# Mutating a minibinder against a gammaproteobacterial transcriptional regulator

The target is a transcriptional regulator from Gammaproteobacteria, or possibly one domain of it.

Target sequence: MNCNPINWEDVPYTPSKYDDVTVPNGVVSIIVDQDVSILAAWRIYRGLSQYEVAEKLNTAQSTVSQWEASDRPQKRTREKLAALYNCTPEQLIP

Starting binder sequence: SPPQLRAQPIAPGRVRVIVRVAGKQRSVVLSSSSSSSELERQLKDLFRFFLENGGSIEELERFLKQESHKLSFSVQKAAERVIKALQ

Here is the predicted structure of the unmutated complex.
């Protein structure tokens, strides 16, 4: 944890697509400010209500609410939502 | 020179955050596998050092906007929470 002298220009590693995912700062801000799941934050970020998501995916609003409450949304669910939110399924993992 | 912060990805799941302020430098290595409370503790120590030596909240917010693409989601969340708590 302690500070070490570090060269400001000393960056030997370039991230790949298999490193940890990044999420737009606006989505992270919604999570922190509103204390909501990442699924809910993406929906809010895209300006959609749960009703609108349910309509677009031909499902019930209660199902969308259940997805957003889950701490382990299924890959198939993440794929559907990623297509709708124009992001990757990896960006929807809690 | 003016107060500065940077993120340096150094390995899969590891990023170094460096601050320079008032002629001093400090850094921390953050792991995406660390708990949120551990990341928050590490970032709080570093950001308090930055603020106590003449850095500003606006500079911390700018750091997140400009460097978030180098940070994992867990680190992004911890940093946002710490900045909010330090205001």
């Amino acid at each position: 944890m302690n500070c070490n002298p570090i060269n400001w220009e000393d960056v030997p590693y370039t991230p790949s697509k298999y490193d940890d995912v990044t999420v737009p700062n606006g989505v992270v801000s919604i999570i922190v400010d509103q204390d909501v799941s990442i699924l809910a934050a993406w929906r809010i970020y895209r300006g959609l209500s749960q009703y609108e998501v349910a309509e677009k995916l031909n499902t019930a609003q209660s199902t969308v609410s259940q997805w957003e409450a889950s701490d382990r949304p299924q890959k198939r669910t993440r794929e559907k939502l990623a297509a709708l939110y124009n992001c990757t399924p990896e960006q929807l993992i809690p | 020179s003016p107060p500065q912060l940077r993120a340096q990805p150094i390995a899969p799941g590891r990023v170094r955050v460096i601050v320079r302020v008032a002629g001093k430098q400090r850094s921390v290595v953050l792991s995406s596998s660390s708990s949120s409370s551990e990341l928050e503790r590490q970032l709080k120590d570093l950001f308090r050092f930055f603020l106590e030596n003449g850095g500003s909240i606006e500079e911390l917010e700018r750091f997140l906007k400009q460097e978030s693409h180098k940070l994992s989601f867990s680190v992004q969340k911890a940093a946002e929470r710490v900045i909010k708590a330090l205001q």

All structures and outcomes here are computed predictions, and none has been checked by experiment.

## 1. p.Pro9Lys

Does the p.Pro9Lys variant bind the target less well than the starting design?

Yes, it is predicted to bind far less well. The binder's Pro9, in its first strand, rests against target Pro15, whereas the lysine variant has no reliable placement on the target. A compact, rigid ring probably suits this spot better than a flexible, charged chain.

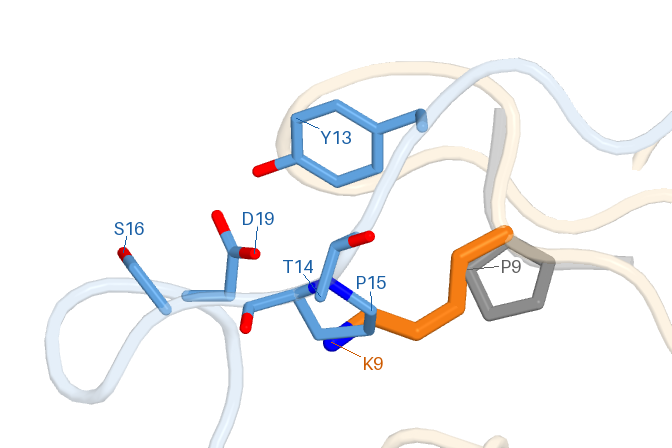
The p.Pro9Lys variant is overlaid on the earlier pose, with the old side chain gray, the new one orange, and target Tyr13, Thr14, Pro15, Ser16 and Asp19 blue. In every panel, a dashed line is a polar contact in that particular model; the text counts only contacts that most of the models share.

## 2. p.Gly13His

Is p.Gly13His worth making in the binder?

Probably not, as binding is predicted to fall steeply. Binder Gly13 lies in a loop and only grazes target Asp20, yet histidine leaves the binding position uncertain. The loop may need a backbone shape that glycine adopts more easily.

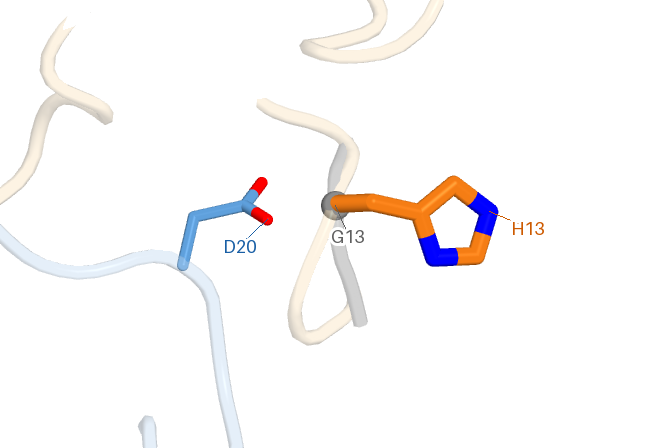
The p.Gly13His variant is overlaid on the earlier pose beside target Asp20.

## 3. p.Ile18Phe

Where does the p.Ile18Phe variant stand relative to the running best?

Far behind in predicted binding. Ile18, in the binder's second strand, nestles against target Ile6 and Trp8, and no dependable complex emerges with phenylalanine. Both side chains are hydrophobic, so the starting design may be sensitive to shape here, though the contacts do not establish why.

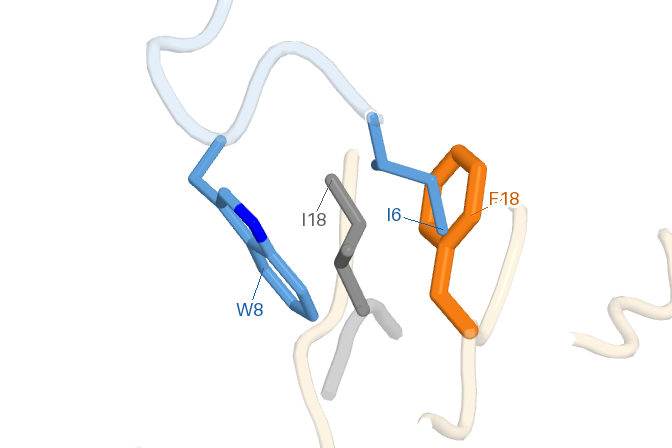
The p.Ile18Phe mutation is shown with target Ile6 and Trp8.

## 4. p.Arg16Tyr

Is binding gained or reduced with p.Arg16Tyr?

Greatly reduced, the prediction says. Binder Arg16, also in the second strand, lies against target Ile6, while the tyrosine variant cannot be placed with confidence. Arginine's flexible chain may fit against isoleucine in a way that a stiff ring cannot.

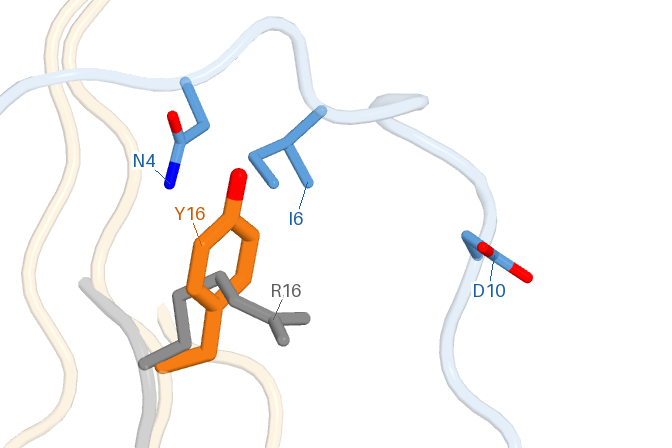
The p.Arg16Tyr variant is overlaid on the earlier pose near target Asn4, Ile6 and Asp10.

## 5. p.Lys84Ser

Does the p.Lys84Ser variant bind less well than the running best?

Yes, by a wide predicted margin, so the starting design stays in front. Lys84, in the binder's third helix, only brushes target Val32 and Asp33, but serine leaves the complex poorly defined. Losing a long, positive side chain near an aspartate could matter, although such light contact is a thin explanation.

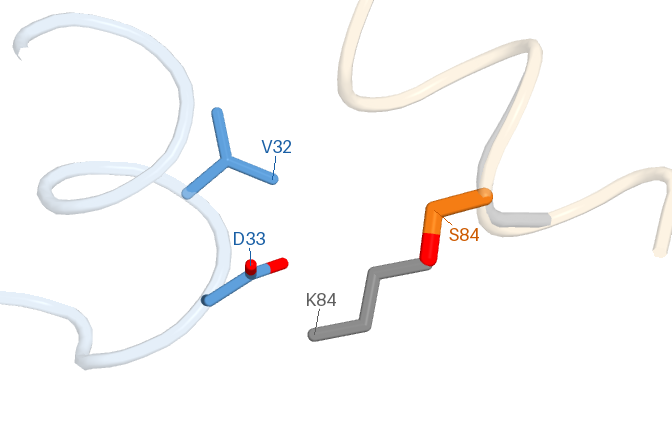
The p.Lys84Ser variant is overlaid on the earlier pose beside target Val32 and Asp33.

## 6. p.Lys65Glu and p.Glu80Asn

Are p.Lys65Glu and p.Glu80Asn worth making together?

Probably, yes. A gain in binding is predicted, and both mutations enter the running best. Position 65, in the binder's second helix, skims target Asn25 before and after. In the third helix, Glu80 lies against target Val28, Ser29 and Val32 and hydrogen-bonds to Ser29. Asn80 keeps the valine contacts and bonds to target Asn25 instead, while binder Lys77 settles against target Val28.

A shorter, neutral amide may suit this partly hydrophobic surface better than a carboxylate. Neither mutation is tried alone, however, so the gain belongs to the pair.

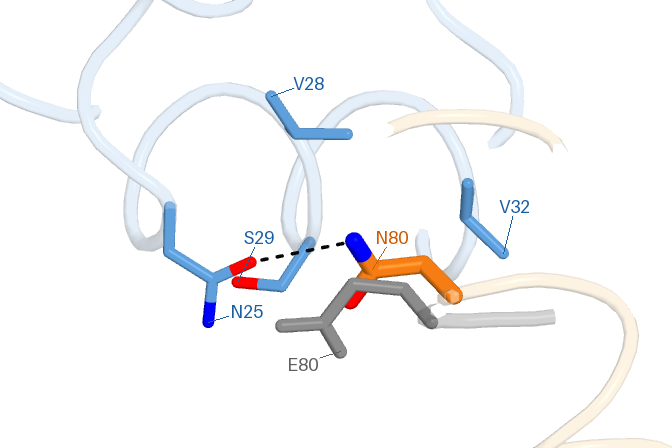
The p.Glu80Asn mutation is shown with target Asn25, Val28, Ser29 and Val32.

## 7. p.Ser68Ile and p.Ser72Thr

Where does a variant with p.Ser68Ile and p.Ser72Thr stand against the running best?

Its predicted binding trails far behind. Binder Ser68, in the second helix, lightly touches target Thr22 and Asn25, and Ser72, in the following loop, just reaches target Val21. Replacing both gives no trustworthy arrangement. The branched side chains may crowd the target's loop, but either mutation could be responsible.

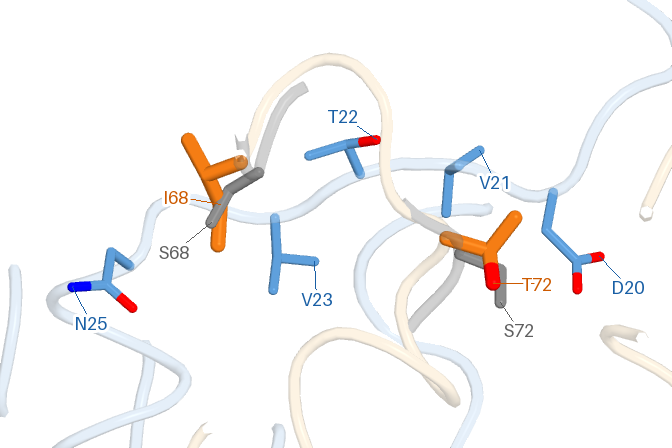
The p.Ser68Ile and p.Ser72Thr mutations are shown with target Asp20, Val21, Thr22, Val23 and Asn25.

## 8. p.Lys77Pro

Is binding gained or reduced with p.Lys77Pro?

A large reduction is expected. Binder Lys77 leans on target Val28, and the proline variant finds no convincing position. Proline lacks the backbone amide hydrogen that helices rely on, so it probably distorts the binder's third helix.

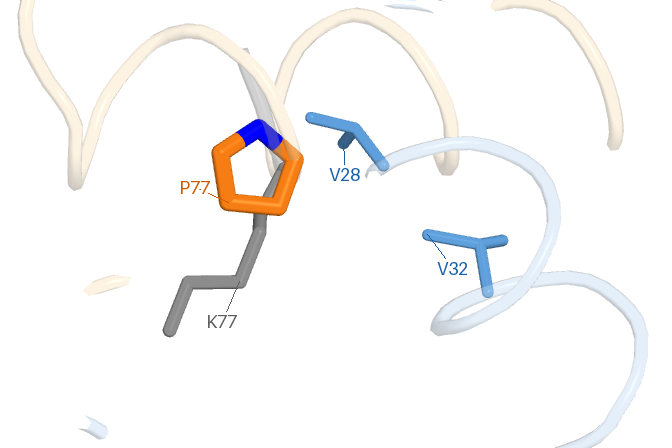
The p.Lys77Pro variant is overlaid on the earlier pose near target Val28 and Val32.

## 9. p.Arg20Lys and p.Ser68Arg

Does a variant with p.Arg20Lys and p.Ser68Arg bind less well than the running best?

Yes, far less well in the prediction. Binder Lys20 keeps arginine's contact with target Trp8 and adds Ile6. Binder Arg68 trades serine's faint contacts for packing against target Pro24 and a hydrogen bond to the backbone of Val23.

Elsewhere, binder Gln25 meets target Ile6, and binder Leu64 and Glu65 bond to target Asn25. Against that, binder Gln8 and Gly13 lose their respective hydrogen bonds to target Trp8 and Asp19, and binder Lys77 leaves target Val28. This mixed exchange does not explain so large a fall, and it shows that new contacts need not improve a design.

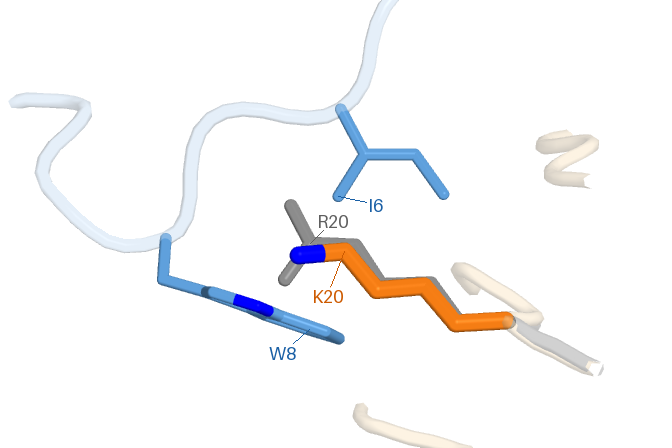
The p.Arg20Lys mutation is shown near target Ile6 and Trp8, with the old binder overlaid on the new pose.

## 10. p.Gln4His and p.Leu5Lys

Would p.Gln4His with p.Leu5Lys be worthwhile?

Probably not, since binding is predicted to fall. In the binder's first strand, Gln4 rests on target Trp8 and Leu5 grazes it. Neither replacement keeps a consistent contact, and binder Arg6 also stops packing against that tryptophan. Poorer cover of the ring might contribute, but the mutations' separate effects are unknown.

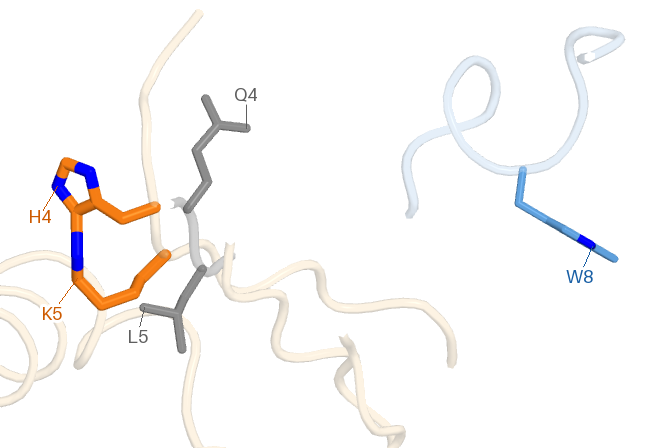
The p.Gln4His and p.Leu5Lys mutations are shown with target Trp8.

## 11. p.Gln8Val and p.Arg81Val

Where do p.Gln8Val and p.Arg81Val leave the binder relative to the running best?

Far behind in computed binding. Binder Gln8 hydrogen-bonds to the backbone of target Trp8, and binder Arg81 lies against target Val32. With valine at both positions, the placement becomes unreliable. Valine's side chain has neither glutamine's hydrogen-bonding ability nor arginine's reach, and either loss could matter.

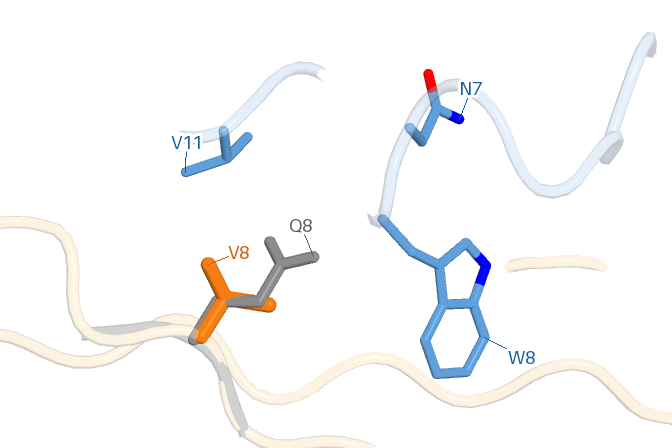
The variant carrying p.Gln8Val is overlaid on the earlier pose near target Asn7, Trp8 and Val11.

## 12. p.Ser68Asp

Is binding gained or reduced with p.Ser68Asp?

Gained, according to the prediction, and the mutation joins the running best. Where binder Ser68 hardly reaches target Thr22 and Asn25, Asp68 fits against Pro24 and Asn25 and hydrogen-bonds to the Asn25 backbone. The gain comes even though binder Lys77 and Asn80 lose their packing against target Val28.

Target Asn25 sits where a loop becomes a helix, and exposed backbone amides at such sites are good partners for a short carboxylate. Isoleucine and arginine cannot play that role, which fits their variants' results, although each had a companion mutation.

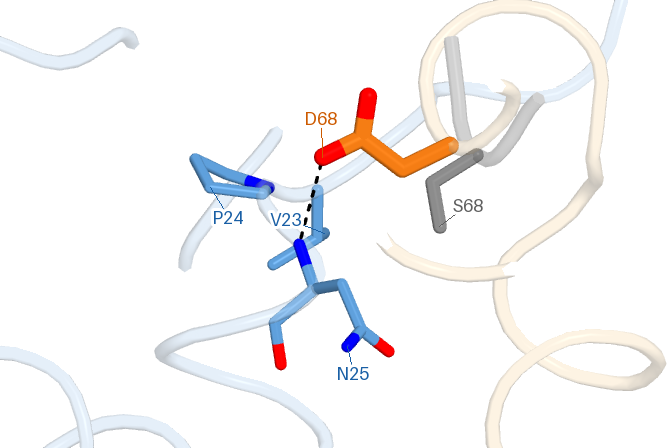
The p.Ser68Asp mutation is shown with target Val23, Pro24 and Asn25.

## 13. p.Gln4Arg

Does the p.Gln4Arg variant bind less well than the running best?

No, it is predicted to bind about as well, and the running best is unchanged. Binder Gln4 now both touches and hydrogen-bonds to target Trp8, whereas Arg4 has no lasting contact. Binder Arg6 and Arg20 also lose their packing against that ring, while Lys77 regains target Val28. These tryptophan contacts therefore seem dispensable by this stage, and their loss may not fully explain variant 10.

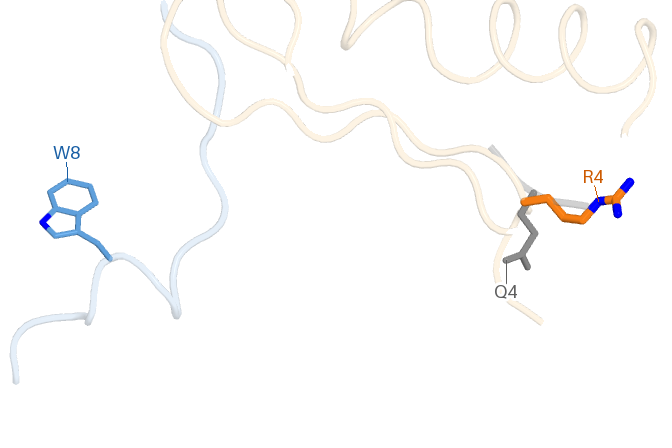
The p.Gln4Arg mutation is shown with target Trp8.

## 14. p.Pro12Ala

Is p.Pro12Ala worth a try?

Not for binding, where little change is expected, and it is not carried forward. Pro12, in a binder loop, sits against target Tyr13, while Ala12 hydrogen-bonds to that residue through the binder's backbone. One interaction may roughly compensate for the other.

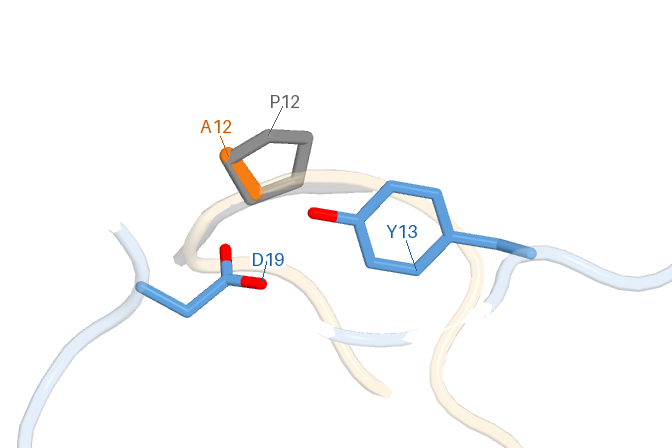
The p.Pro12Ala mutation is shown with target Tyr13 and Asp19.

## 15. p.Gln76Leu

Where does the p.Gln76Leu variant stand relative to the running best?

Ahead in predicted binding, so it becomes the running best. Gln76, in the binder's third helix, hydrogen-bonds to the backbone of target Val23 and touches Val28. Leu76 gives up the bond and fits against target Asn25 and Val28, and binder Lys77 returns to that valine. Hydrophobic cover here plausibly outweighs a hydrogen bond whose partners must first shed water.

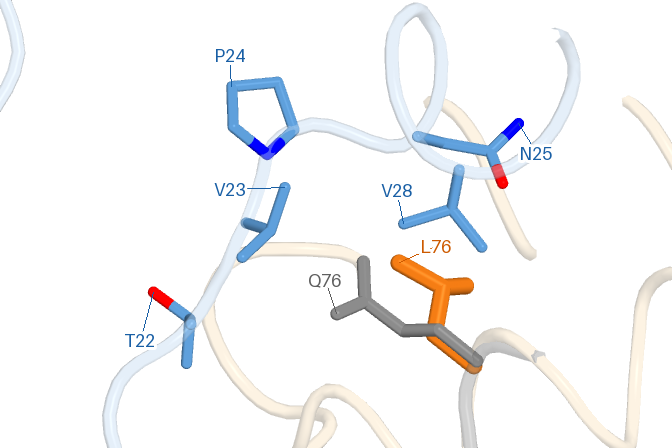
The p.Gln76Leu mutation is shown with target Thr22, Val23, Pro24, Asn25 and Val28.

## 16. p.Pro9Lys

Is binding gained or reduced when p.Pro9Lys is made in this running best?

Predicted binding is sharply reduced. Binder Pro9 now rests on target Tyr13, but Lys9 holds no steady contact and the binder shifts. Although binder Asn80 gains target Val28, binder Pro12 and Asp68 lose their respective packing against target Tyr13 and Pro24, and binder Ser32 loses its bond to target Asp20. The proline seems to help align distant parts of the interface.

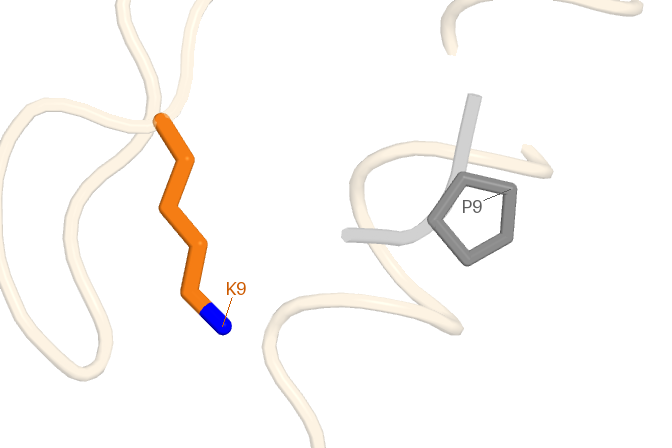
The p.Pro9Lys mutation is shown with the old binder overlaid on the new pose and no target residue near enough to draw.

## 17. p.Pro9Lys and p.Ile18Phe

Does a variant combining p.Pro9Lys and p.Ile18Phe bind less well than the running best?

Yes, modelled binding is far weaker. Binder Lys9 touches target Tyr13, as proline does, and binder Phe18 reaches target Trp8, whereas Ile18 now has no consistent contact. The backbone of binder Leu71 gains a bond to target Thr22, but binder Asp68 loses its packing against target Pro24 and Asn25, along with its hydrogen bond. That loss may outweigh the additions, and the earlier results make Lys9 a likely contributor.

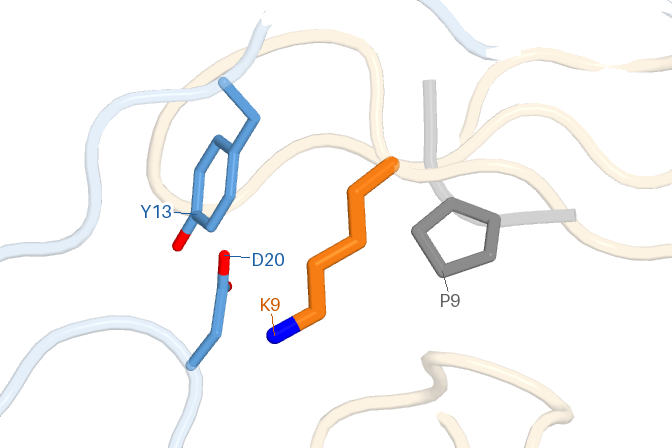
The p.Pro9Lys mutation is shown with target Tyr13 and Asp20.

## 18. p.Ile18Phe

Is p.Ile18Phe alone worth making in this running best?

Not for binding, which is predicted to stay about level, so isoleucine is retained. Binder Phe18 adds packing against target Ile6 and Trp8, while binder Lys84 loses a hydrogen bond to the backbone of target Val32, perhaps offsetting it.

This points to Lys9 as the main liability in variant 17. The contrast with variant 3 also shows that a mutation's effect depends on the design around it, possibly because the revised helices now hold the binder in place.

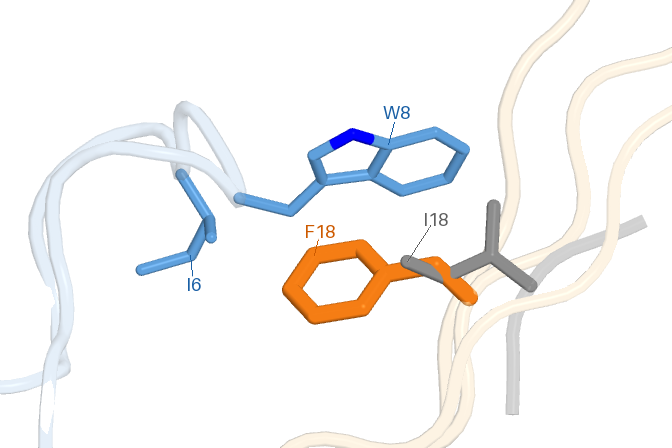
The p.Ile18Phe mutation is shown beside target Ile6 and Trp8.

## The overall best and what the target wants

The best design is variant 15, which carries p.Lys65Glu, p.Ser68Asp, p.Gln76Leu and p.Glu80Asn. It is predicted to bind far better than the start, with a confidently modelled interface.

Final binder sequence: SPPQLRAQPIAPGRVRVIVRVAGKQRSVVLSSSSSSSELERQLKDLFRFFLENGGSIEELERFLEQEDHKLSFSVLKAANRVIKALQ

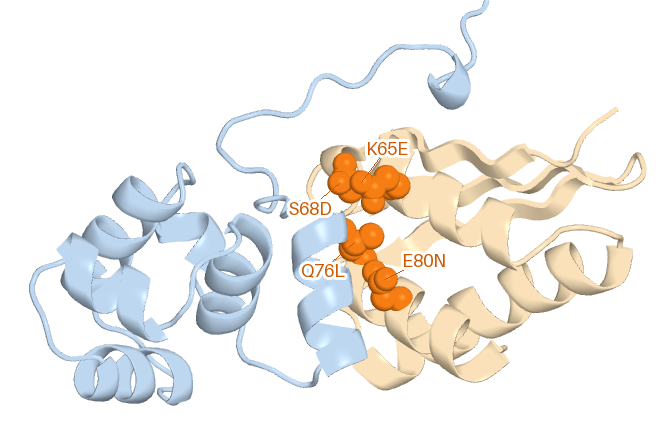
The whole final complex is shown with the target pale blue, the binder pale orange, and side chains that differ from the start as orange spheres.

The predictions favor hydrophobic cover of the target's helical face. Binder Phe73, never mutated here, lies against target Val23, Val28, Ile31 and Ile38, and leucine is preferred to glutamine at binder position 76. The long chains of binder Lys77 and Arg81 cover target Val28 and Val32, respectively.

Around that patch, they favor well-placed polar groups. Binder Asp68 bonds to the backbone of target Asn25, and binder Asn80, supported only together with Glu65, bonds to the same residue. Binder Lys84 reaches the backbone of target Val32. Farther out, binder Ser32 and Ser72 meet target Asp20, binder Gln8 bonds to the backbone of target Glu9, and the rings of binder Pro9 and Pro12 rest on target Tyr13.

In the binder, the predictions argue most consistently against lysine at position 9. They also disfavor proline at 77 and, in the starting design, histidine at 13, tyrosine at 16 and serine at 84. Bulky residues at 68 and valines at 8 and 81 are suspect, though seen only in paired mutations. Arginine at 4, alanine at 12 and phenylalanine at 18 are tolerated in later designs without benefit, and every predicted gain comes from mutations in the helices facing the target from Pro24 to Val32.